Mutating a nanobody against a bacterial STAS/SEC14 domain-containing protein

The target was a bacterial STAS/SEC14 domain-containing protein.

Target sequence: MGITYTFEQGFLWYRMSGHQNVEETRAGFEAAFQDPAFRPGLPVLIDARDTPGRRSASDLASLAAFFGAHRHVLGRRFALLISEKNPSPGKYSRVLVPQSDRYKVRFFVFYEPEAAIEWLTSPEATD

Starting nanobody sequence: EVQLVESGGGVVQPGGSLRLSCVASRITVSDDYMAWYRQTPGNQRDWLATIFPNGNTFYADSVKGRFTVSRDNAKNTVYLQMNSLRPEDTALYYCRDQYSGYWGQGTLVTVSS

Modelled complex:
């Protein structure tokens, strides 16, 4: 329940399940920074396929602000992986993708883990 | 609403080539990230390739080196060039607007001798 994380080959994989309030979400993401295995500069996979997909535009903007604020500790690429059954996938893209310019990072939304991982681990980080 | 229309499927022999087209309406393909998928009966759709707004492309390992995604902004069209086709490439091929999540209706590719 909540947010768990693993350190993969070249990226940090957060797995979200169920509902979390704003504070639980922030705390769940911050836990990885304190793990002795944490290394700076990892691009991030935010796996939200097991969540209801009902986050507000305000909540999504807060997510972007959190990762944007940590871009110097994390990498600059953030993939949000959502379920095919997400009721509002366009909202996720419309809120997150434009935040890329604001925070000098790259946010993209994906539906398949292979696509997200290929983008995150590409050595020619071309978006 | 977004509408995506795939075409260019057909029957081809192994080793052959096809170019699929996906004509979009109510979106601008150069502003969105567009993807190609394929599906065989009884299976989930498999991601094949994505083209990002800046023109960069990424491919699934199964098609790297054989398939190329591109676009023509004047025609609002995304292409999938498929070379060195194999019988296992037989599938229904879909384009998708990743930004909105909408699918096209698909175009059938059959690779058989």
């Amino acid at each position: 329940m909540g947010i768990t994380y693993t350190f993969e080959q070249g990226f940090l994989w957060y797995r979200m399940s169920g509902h979390q309030n704003v504070e639980e979400t922030r705390a769940g993401f911050e836990a990885a920074f304190q793990d002795p295995a944490f290394r700076p500069g990892l691009p991030v996979l935010i796996d939200a396929r097991d969540t209801p997909g009902r986050r507000s535009a305000s909540d999504l903007a807060s997510l972007a602000a959190f990762f944007g604020a940590h871009r110097h500790v994390l990498g600059r690429r953030f993939a949000l992986l959502i379920s095919e059954k997400n009721p509002s996938p366009g909202k996720y893209s419309r809120v997150l993708v434009p935040q890329s310019d604001r925070y000098k990072v790259r946010f993209f939304v994906f539906y398949e883990p292979e696509a997200a991982i290929e983008w995150l681990t590409s050595p020619e980080a071309t978006d | 609403e977004v509408q995506l229309v795939e075409s260019g499927g057909g029957v081809v022999q192994p080793g052959g080539s096809l170019r699929l087209s996906c004509v979009a309406s109510r979106i601008t393909v150069s502003d969105d990230y567009m993807a190609w998928y394929r599906q065989t009966p009884g299976n989930q759709r498999d991601w094949l390739a994505t083209i990002f707004p800046n023109g960069n492309t990424f491919y699934a390992d199964s098609v790297k080196g054989r398939f190329t995604v591109s676009r023509d902004n004047a025609k609002n069209t995304v292409y999938l060039q498929m070379n060195s086709l194999r019988p296992e490439d037989t599938a229904l091929y879909y384009c998708r607007d990743q930004y909105s999540g909408y699918w096209g209706q698909g175009t059938l590719v059959t690779v058989s001798s």

The structures and effects described here all came from a structure prediction model, so real binding may differ.

The first mutant changed the nanobody's Tyr33 to Ala in CDR1 and Arg96 to Asp in CDR3 (numbered sequentially, not by an antibody scheme). It was predicted to bind far worse. Tyr33 had rested against the target's strand residues Phe108 and Val109 and hydrogen bonded to the Val109 backbone, while Arg96 had formed a salt bridge with target Glu84 and leaned on Tyr111. The mutant could not be placed reliably. Lost packing and an acid facing Glu84 were both plausible causes.

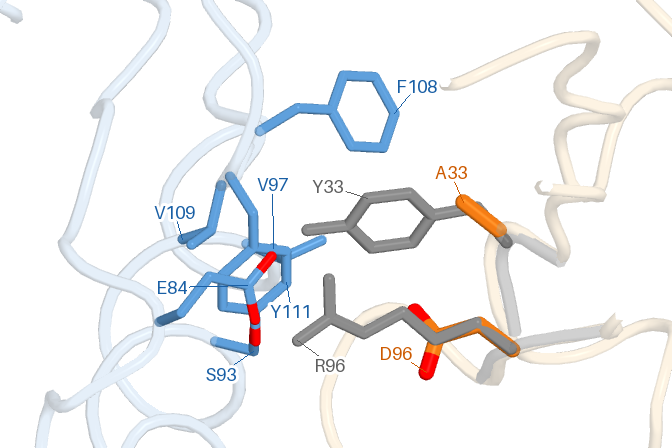
Tyr33 to Ala and Arg96 to Asp, overlaid on the earlier pose, with old side chains in gray, new ones in orange, and target residues including Glu84, Phe108, Val109 and Tyr111 in blue. Throughout, dashed lines are the polar contacts of just the one model drawn; the text follows the consensus of the predictions, so the two can differ.

Mutating Tyr33 to Gln left predicted binding about the same. Glutamine gave up the ring's packing but kept the hydrogen bond to the backbone of target Val109, which suggested that an aromatic side chain was dispensable here. The starting design remained the parent sequence.

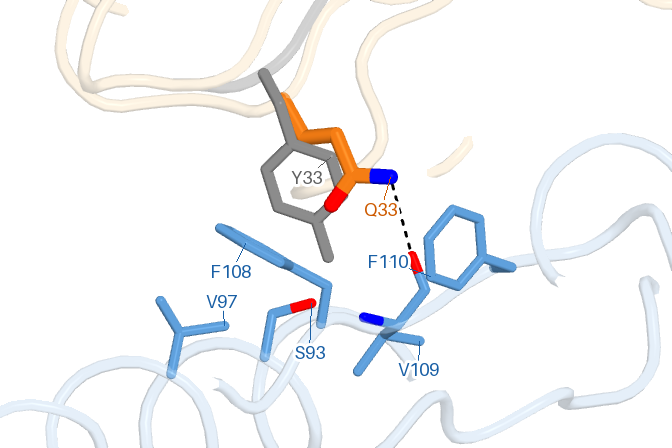
Tyr33 to Gln, beside target Phe108, Val109 and Phe110.

Pairing Tyr33 to Gln with Ser100 to Glu in CDR3 gave a predicted gain. Ser100 had only grazed target Pro89, Gly90 and Tyr111, whereas the longer, negatively charged glutamate formed a salt bridge with Arg94 on a target helix. The nanobody's Tyr99 stopped packing against that arginine, and Gln33 again bonded to the Val109 backbone. Since Gln33 alone had been neutral, the gain most likely came from the new charge pair. This double mutant became the parent sequence.

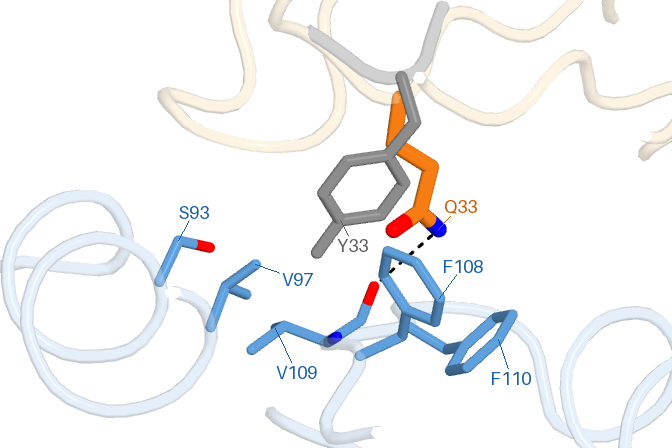
The Tyr33 to Gln mutation of this pair, with target Ser93, Val97, Phe108 and Val109.

With Pro53 to Phe in CDR2 and Arg96 to Ile, the nanobody was predicted to bind far worse. Pro53 had sat against target Phe108, and no dependable complex emerged to show the new contacts. Isoleucine could not replace the arginine's salt bridge to target Glu84, and a bulky phenylalanine may have disturbed CDR2, but the two effects could not be separated.

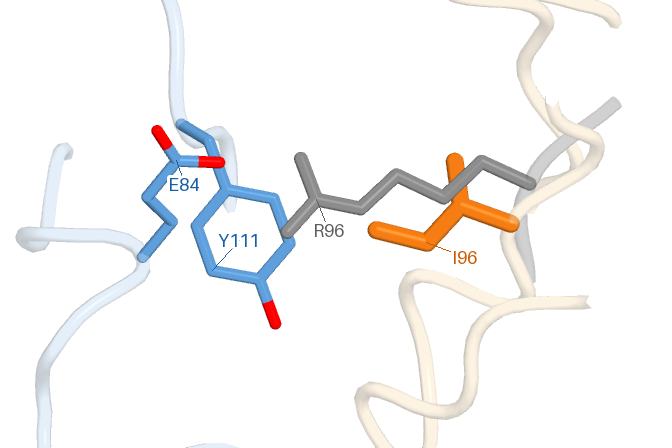
Arg96 to Ile, near target Glu84 and Tyr111.

Gly101 to Ser, in CDR3, was predicted to bind better. Glycine had made only glancing contact with target Tyr111, while serine settled against Pro89 in a target helix. A small side chain probably filled space that glycine left open, and it may also have steadied the loop. Ser101 was carried into the parent sequence.

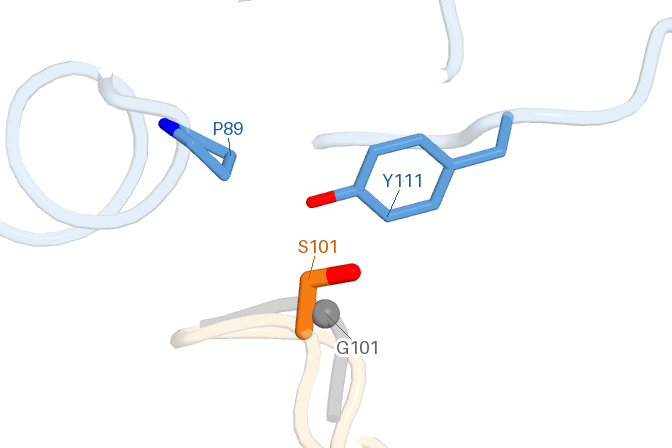
Gly101 to Ser, with target Pro89 and Tyr111.

Changing Tyr99 to Phe in CDR3 produced a large predicted loss. Tyrosine had lain against the target's helical Ser93 and Val97, with its own backbone hydrogen bonded to Ser93. Phenylalanine kept only the Ser93 packing, and nanobody Ser101 lost its contact with Pro89. Removing the hydroxyl may have shifted the loop, although the contacts did not fully explain so large an effect.

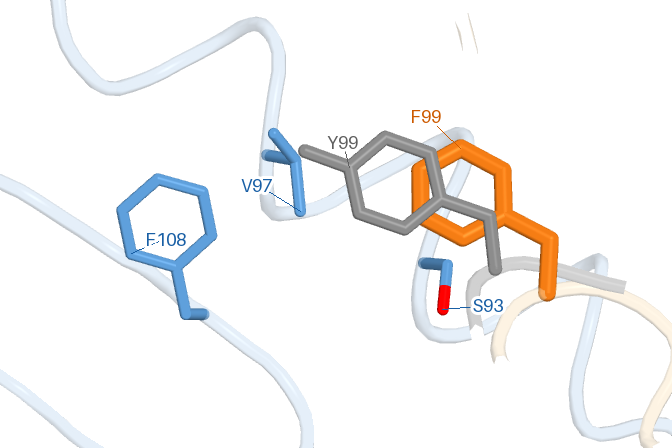
Tyr99 to Phe, with target Ser93, Val97 and Phe108.

The next mutant combined Tyr99 to Arg with Ser101 to Thr and was predicted to bind worse. Threonine still met target Pro89. Arginine stayed against target Ser93 but lost the hydrogen bond and the Val97 contact, and nanobody Gln98 no longer packed against Tyr111. A flexible, charged chain may have been a poor substitute for a ring beside valine, though neither mutation was tested alone.

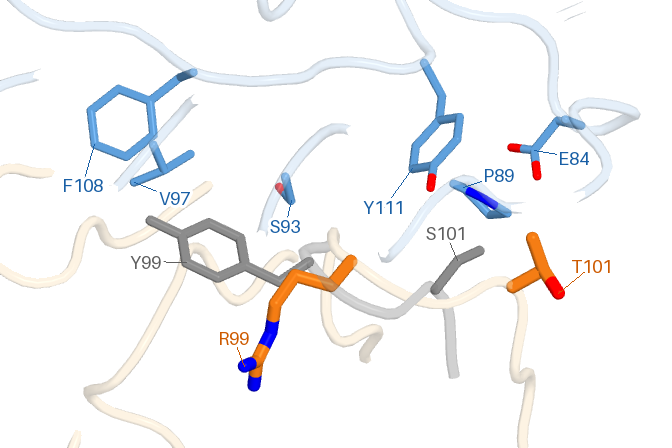
Tyr99 to Arg and Ser101 to Thr, among target Pro89, Ser93, Val97 and Tyr111.

Two CDR2 mutations, Asn54 to Thr and Phe58 to Tyr, made no appreciable difference to predicted binding. Asn54 had only brushed target Thr126, and threonine found no lasting partner. Tyr58 covered target Glu118, Trp119 and Ser122 just as phenylalanine had, so either ring seemed to suit that surface. The parent sequence was kept.

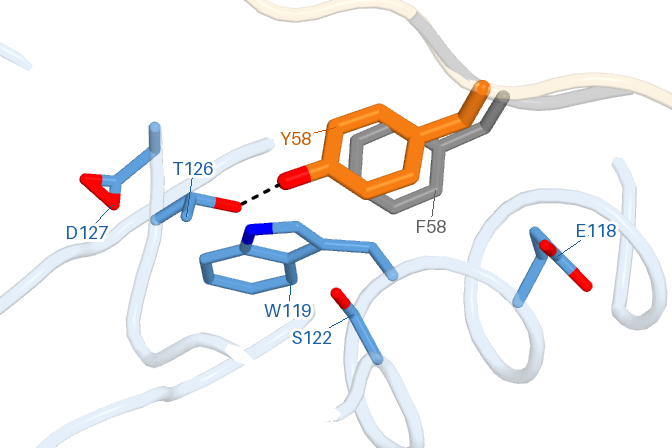
Phe58 to Tyr, with target Glu118, Trp119, Ser122, Thr126 and Asp127.

Arg96 to Tyr together with Glu100 to Gln led to a large predicted loss. In the parent sequence, Arg96 had paired with target Glu84 and Glu112, and Glu100 with target Arg94. Both replacements were uncharged, and the mutant had no trustworthy binding position. Removing the salt bridges from both CDR3 positions at once was the likely reason.

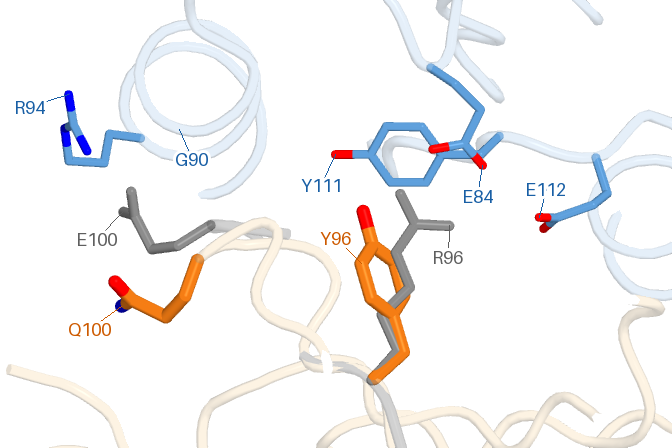
Arg96 to Tyr and Glu100 to Gln, overlaid on the earlier pose near target Glu84, Arg94, Tyr111 and Glu112.

The single mutation Gln33 to Ile was predicted to bind worse. Isoleucine touched target Phe108, as glutamine had in the parent sequence, but its side chain could not hydrogen bond to the Val109 backbone. Nanobody Gln98 picked up a bond to that backbone, while Pro53 lost its packing against Phe108. Taken with the similar showing of tyrosine and glutamine, this suggested that position 33 needed a polar tip able to reach the strand.

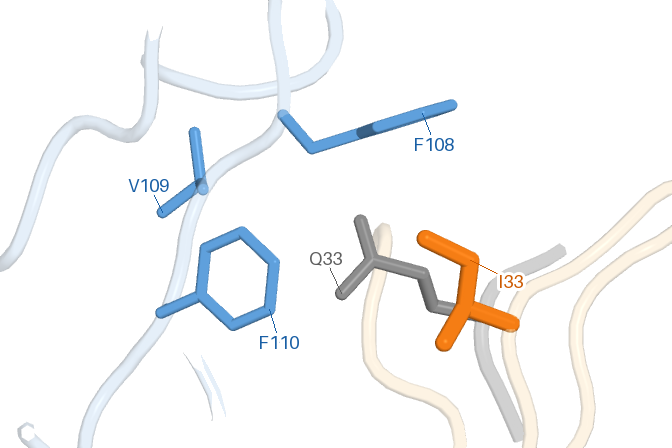
Gln33 to Ile, beside target Phe108, Val109 and Phe110.

Glu100 to Ser, on its own, caused a large predicted loss. Short, neutral serine could not maintain the salt bridge with target Arg94, and the nanobody's placement became uncertain. This reversal supported the idea that the charge pair helped anchor CDR3.

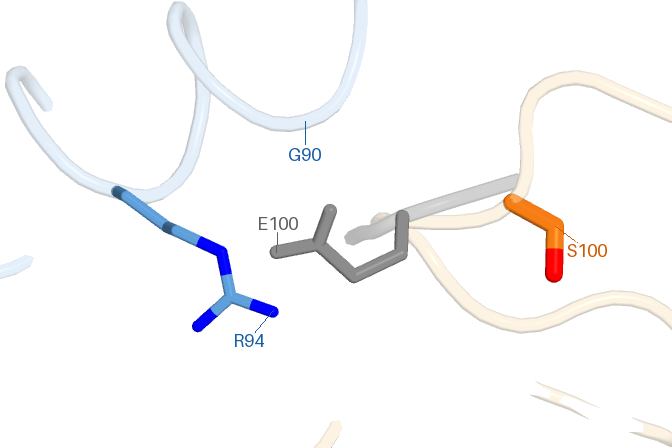
Glu100 to Ser, near target Gly90 and Arg94.

A mutant carrying Tyr99 to Trp and Ser101 to Arg was predicted to bind far worse. The old residues had fitted against target Ser93 and Val97, and against Pro89, respectively. Both replacements were larger and might have crowded that helical surface, but the modelled complex was too uncertain to show this or to single out either mutation.

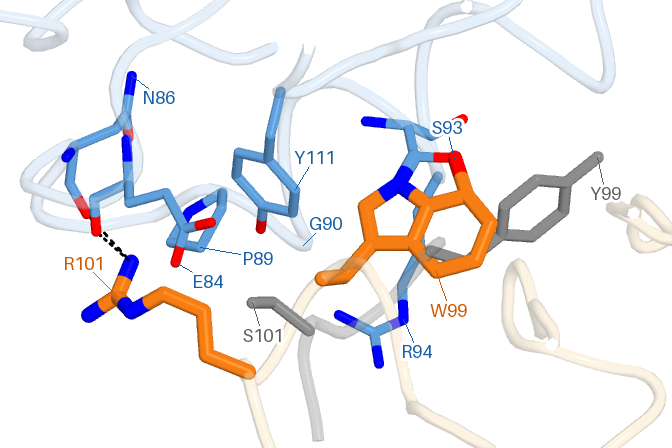
Tyr99 to Trp and Ser101 to Arg, among target Glu84, Pro89, Ser93, Arg94 and Tyr111.

For Gln33 to Asn plus Tyr99 to His, the result was a large predicted loss. No reliable arrangement of the two proteins was found. Asparagine, one carbon shorter than glutamine, may have fallen short of the target's Val109 backbone, and the smaller, more polar histidine may have covered Ser93 and Val97 poorly. Either or both could have been responsible.

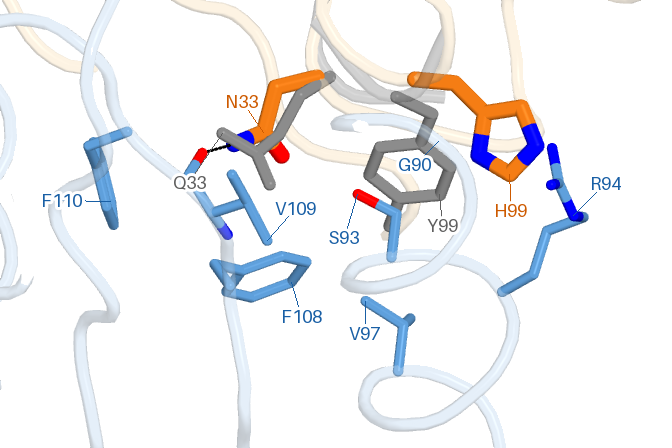
Gln33 to Asn and Tyr99 to His, with target Ser93, Val97, Phe108 and Val109.

Combining Pro53 to Leu with Phe58 to Tyr gave a predicted loss. Leucine scarcely reached target Phe108, where proline had packed, and nanobody Gln33 also lost its packing against that ring. Tyr58 preserved the phenylalanine's contacts and added a hydrogen bond to target Asp127. Because Tyr58 had been tolerated in an earlier pair, the looser fit around Phe108 was the likelier cause.

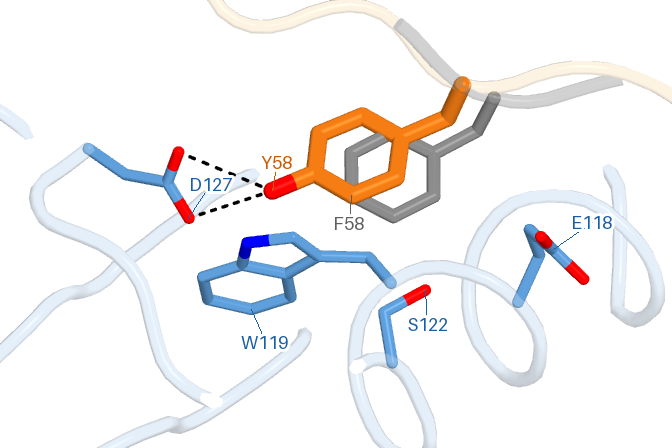
Phe58 to Tyr, beside target Glu118, Trp119, Ser122 and Asp127.

With Phe52 to Leu and Thr57 to Ser, both in CDR2, the nanobody was predicted to bind better. Phe52 had contacted target Phe108, Phe110 and Trp119. Leucine kept Phe108 and Trp119, while nanobody Phe58 took over Phe110. Neither residue at position 57 made a steady target contact. The smaller leucine may have let CDR2 settle more comfortably on this aromatic patch, though Ser57 could have contributed indirectly. The gain came despite Tyr99 losing its bond to target Ser93 and Ser101 easing off Pro89. Both mutations joined the parent sequence.

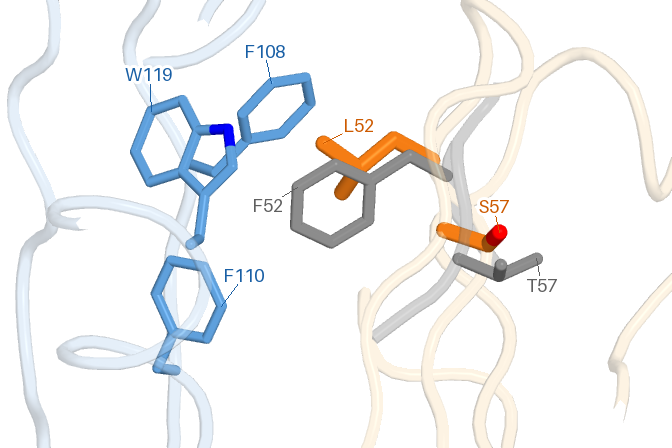
Phe52 to Leu and Thr57 to Ser, with target Phe108, Phe110 and Trp119.

Changing Glu100 to Ser and Ser101 to Gly resulted in a predicted loss. Ser100 made no consistent contact in place of the salt bridge to target Arg94, while position 101 touched the target only lightly before and after. Nanobody Tyr37 gained a hydrogen bond and Arg96 a salt bridge, both to target Glu112, but these apparently did not make up the difference. The parent sequence stayed as it was.

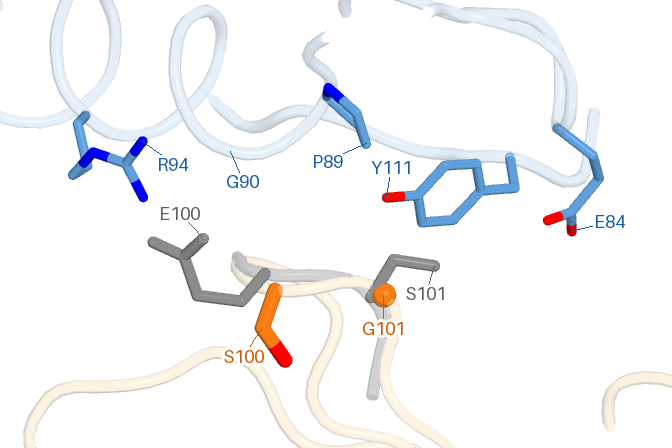
Glu100 to Ser and Ser101 to Gly, near target Pro89, Gly90, Arg94 and Tyr111.

The best design overall carried Tyr33 to Gln, Phe52 to Leu, Thr57 to Ser, Ser100 to Glu and Gly101 to Ser. It was predicted to bind far better than the starting nanobody, and its interface was modelled with confidence.

Final sequence: EVQLVESGGGVVQPGGSLRLSCVASRITVSDDQMAWYRQTPGNQRDWLATILPNGNSFYADSVKGRFTVSRDNAKNTVYLQMNSLRPEDTALYYCRDQYESYWGQGTLVTVSS

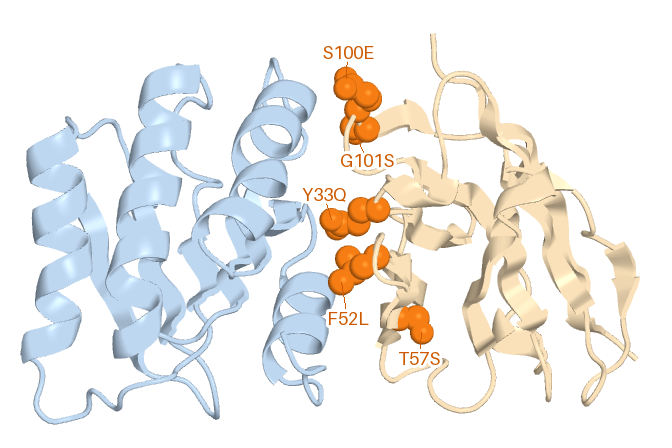
The whole final complex, with the target in pale blue, the nanobody in pale orange and the side chains that differ from the start as orange spheres.

Against this target, the predictions favored complementary charges in CDR3: Glu100 facing target Arg94, and Arg96 facing Glu84, although Arg96 was only ever replaced alongside another mutation. They favored tyrosine at nanobody position 99 against Ser93 and Val97, a small serine at 101, and a side chain at 33 long and polar enough to hydrogen bond to the Val109 backbone. The target's aromatic patch of Phe108, Phe110 and Trp119 was best matched by a hydrophobic CDR2, with Leu52, Pro53 and an aromatic ring at 58. The nanobody's framework also contributed, with Tyr37 and Trp47 against target Glu112 and Lys64 paired with Glu118, but these were never varied.

The changes to avoid, going by the predicted losses, were removing either CDR3 charge, replacing Tyr99 even with phenylalanine, and putting a nonpolar residue at 33. Mutants with a shorter side chain at 33, or bulkier ones at 53 or 101, were also predicted to bind worse, though each carried a second mutation.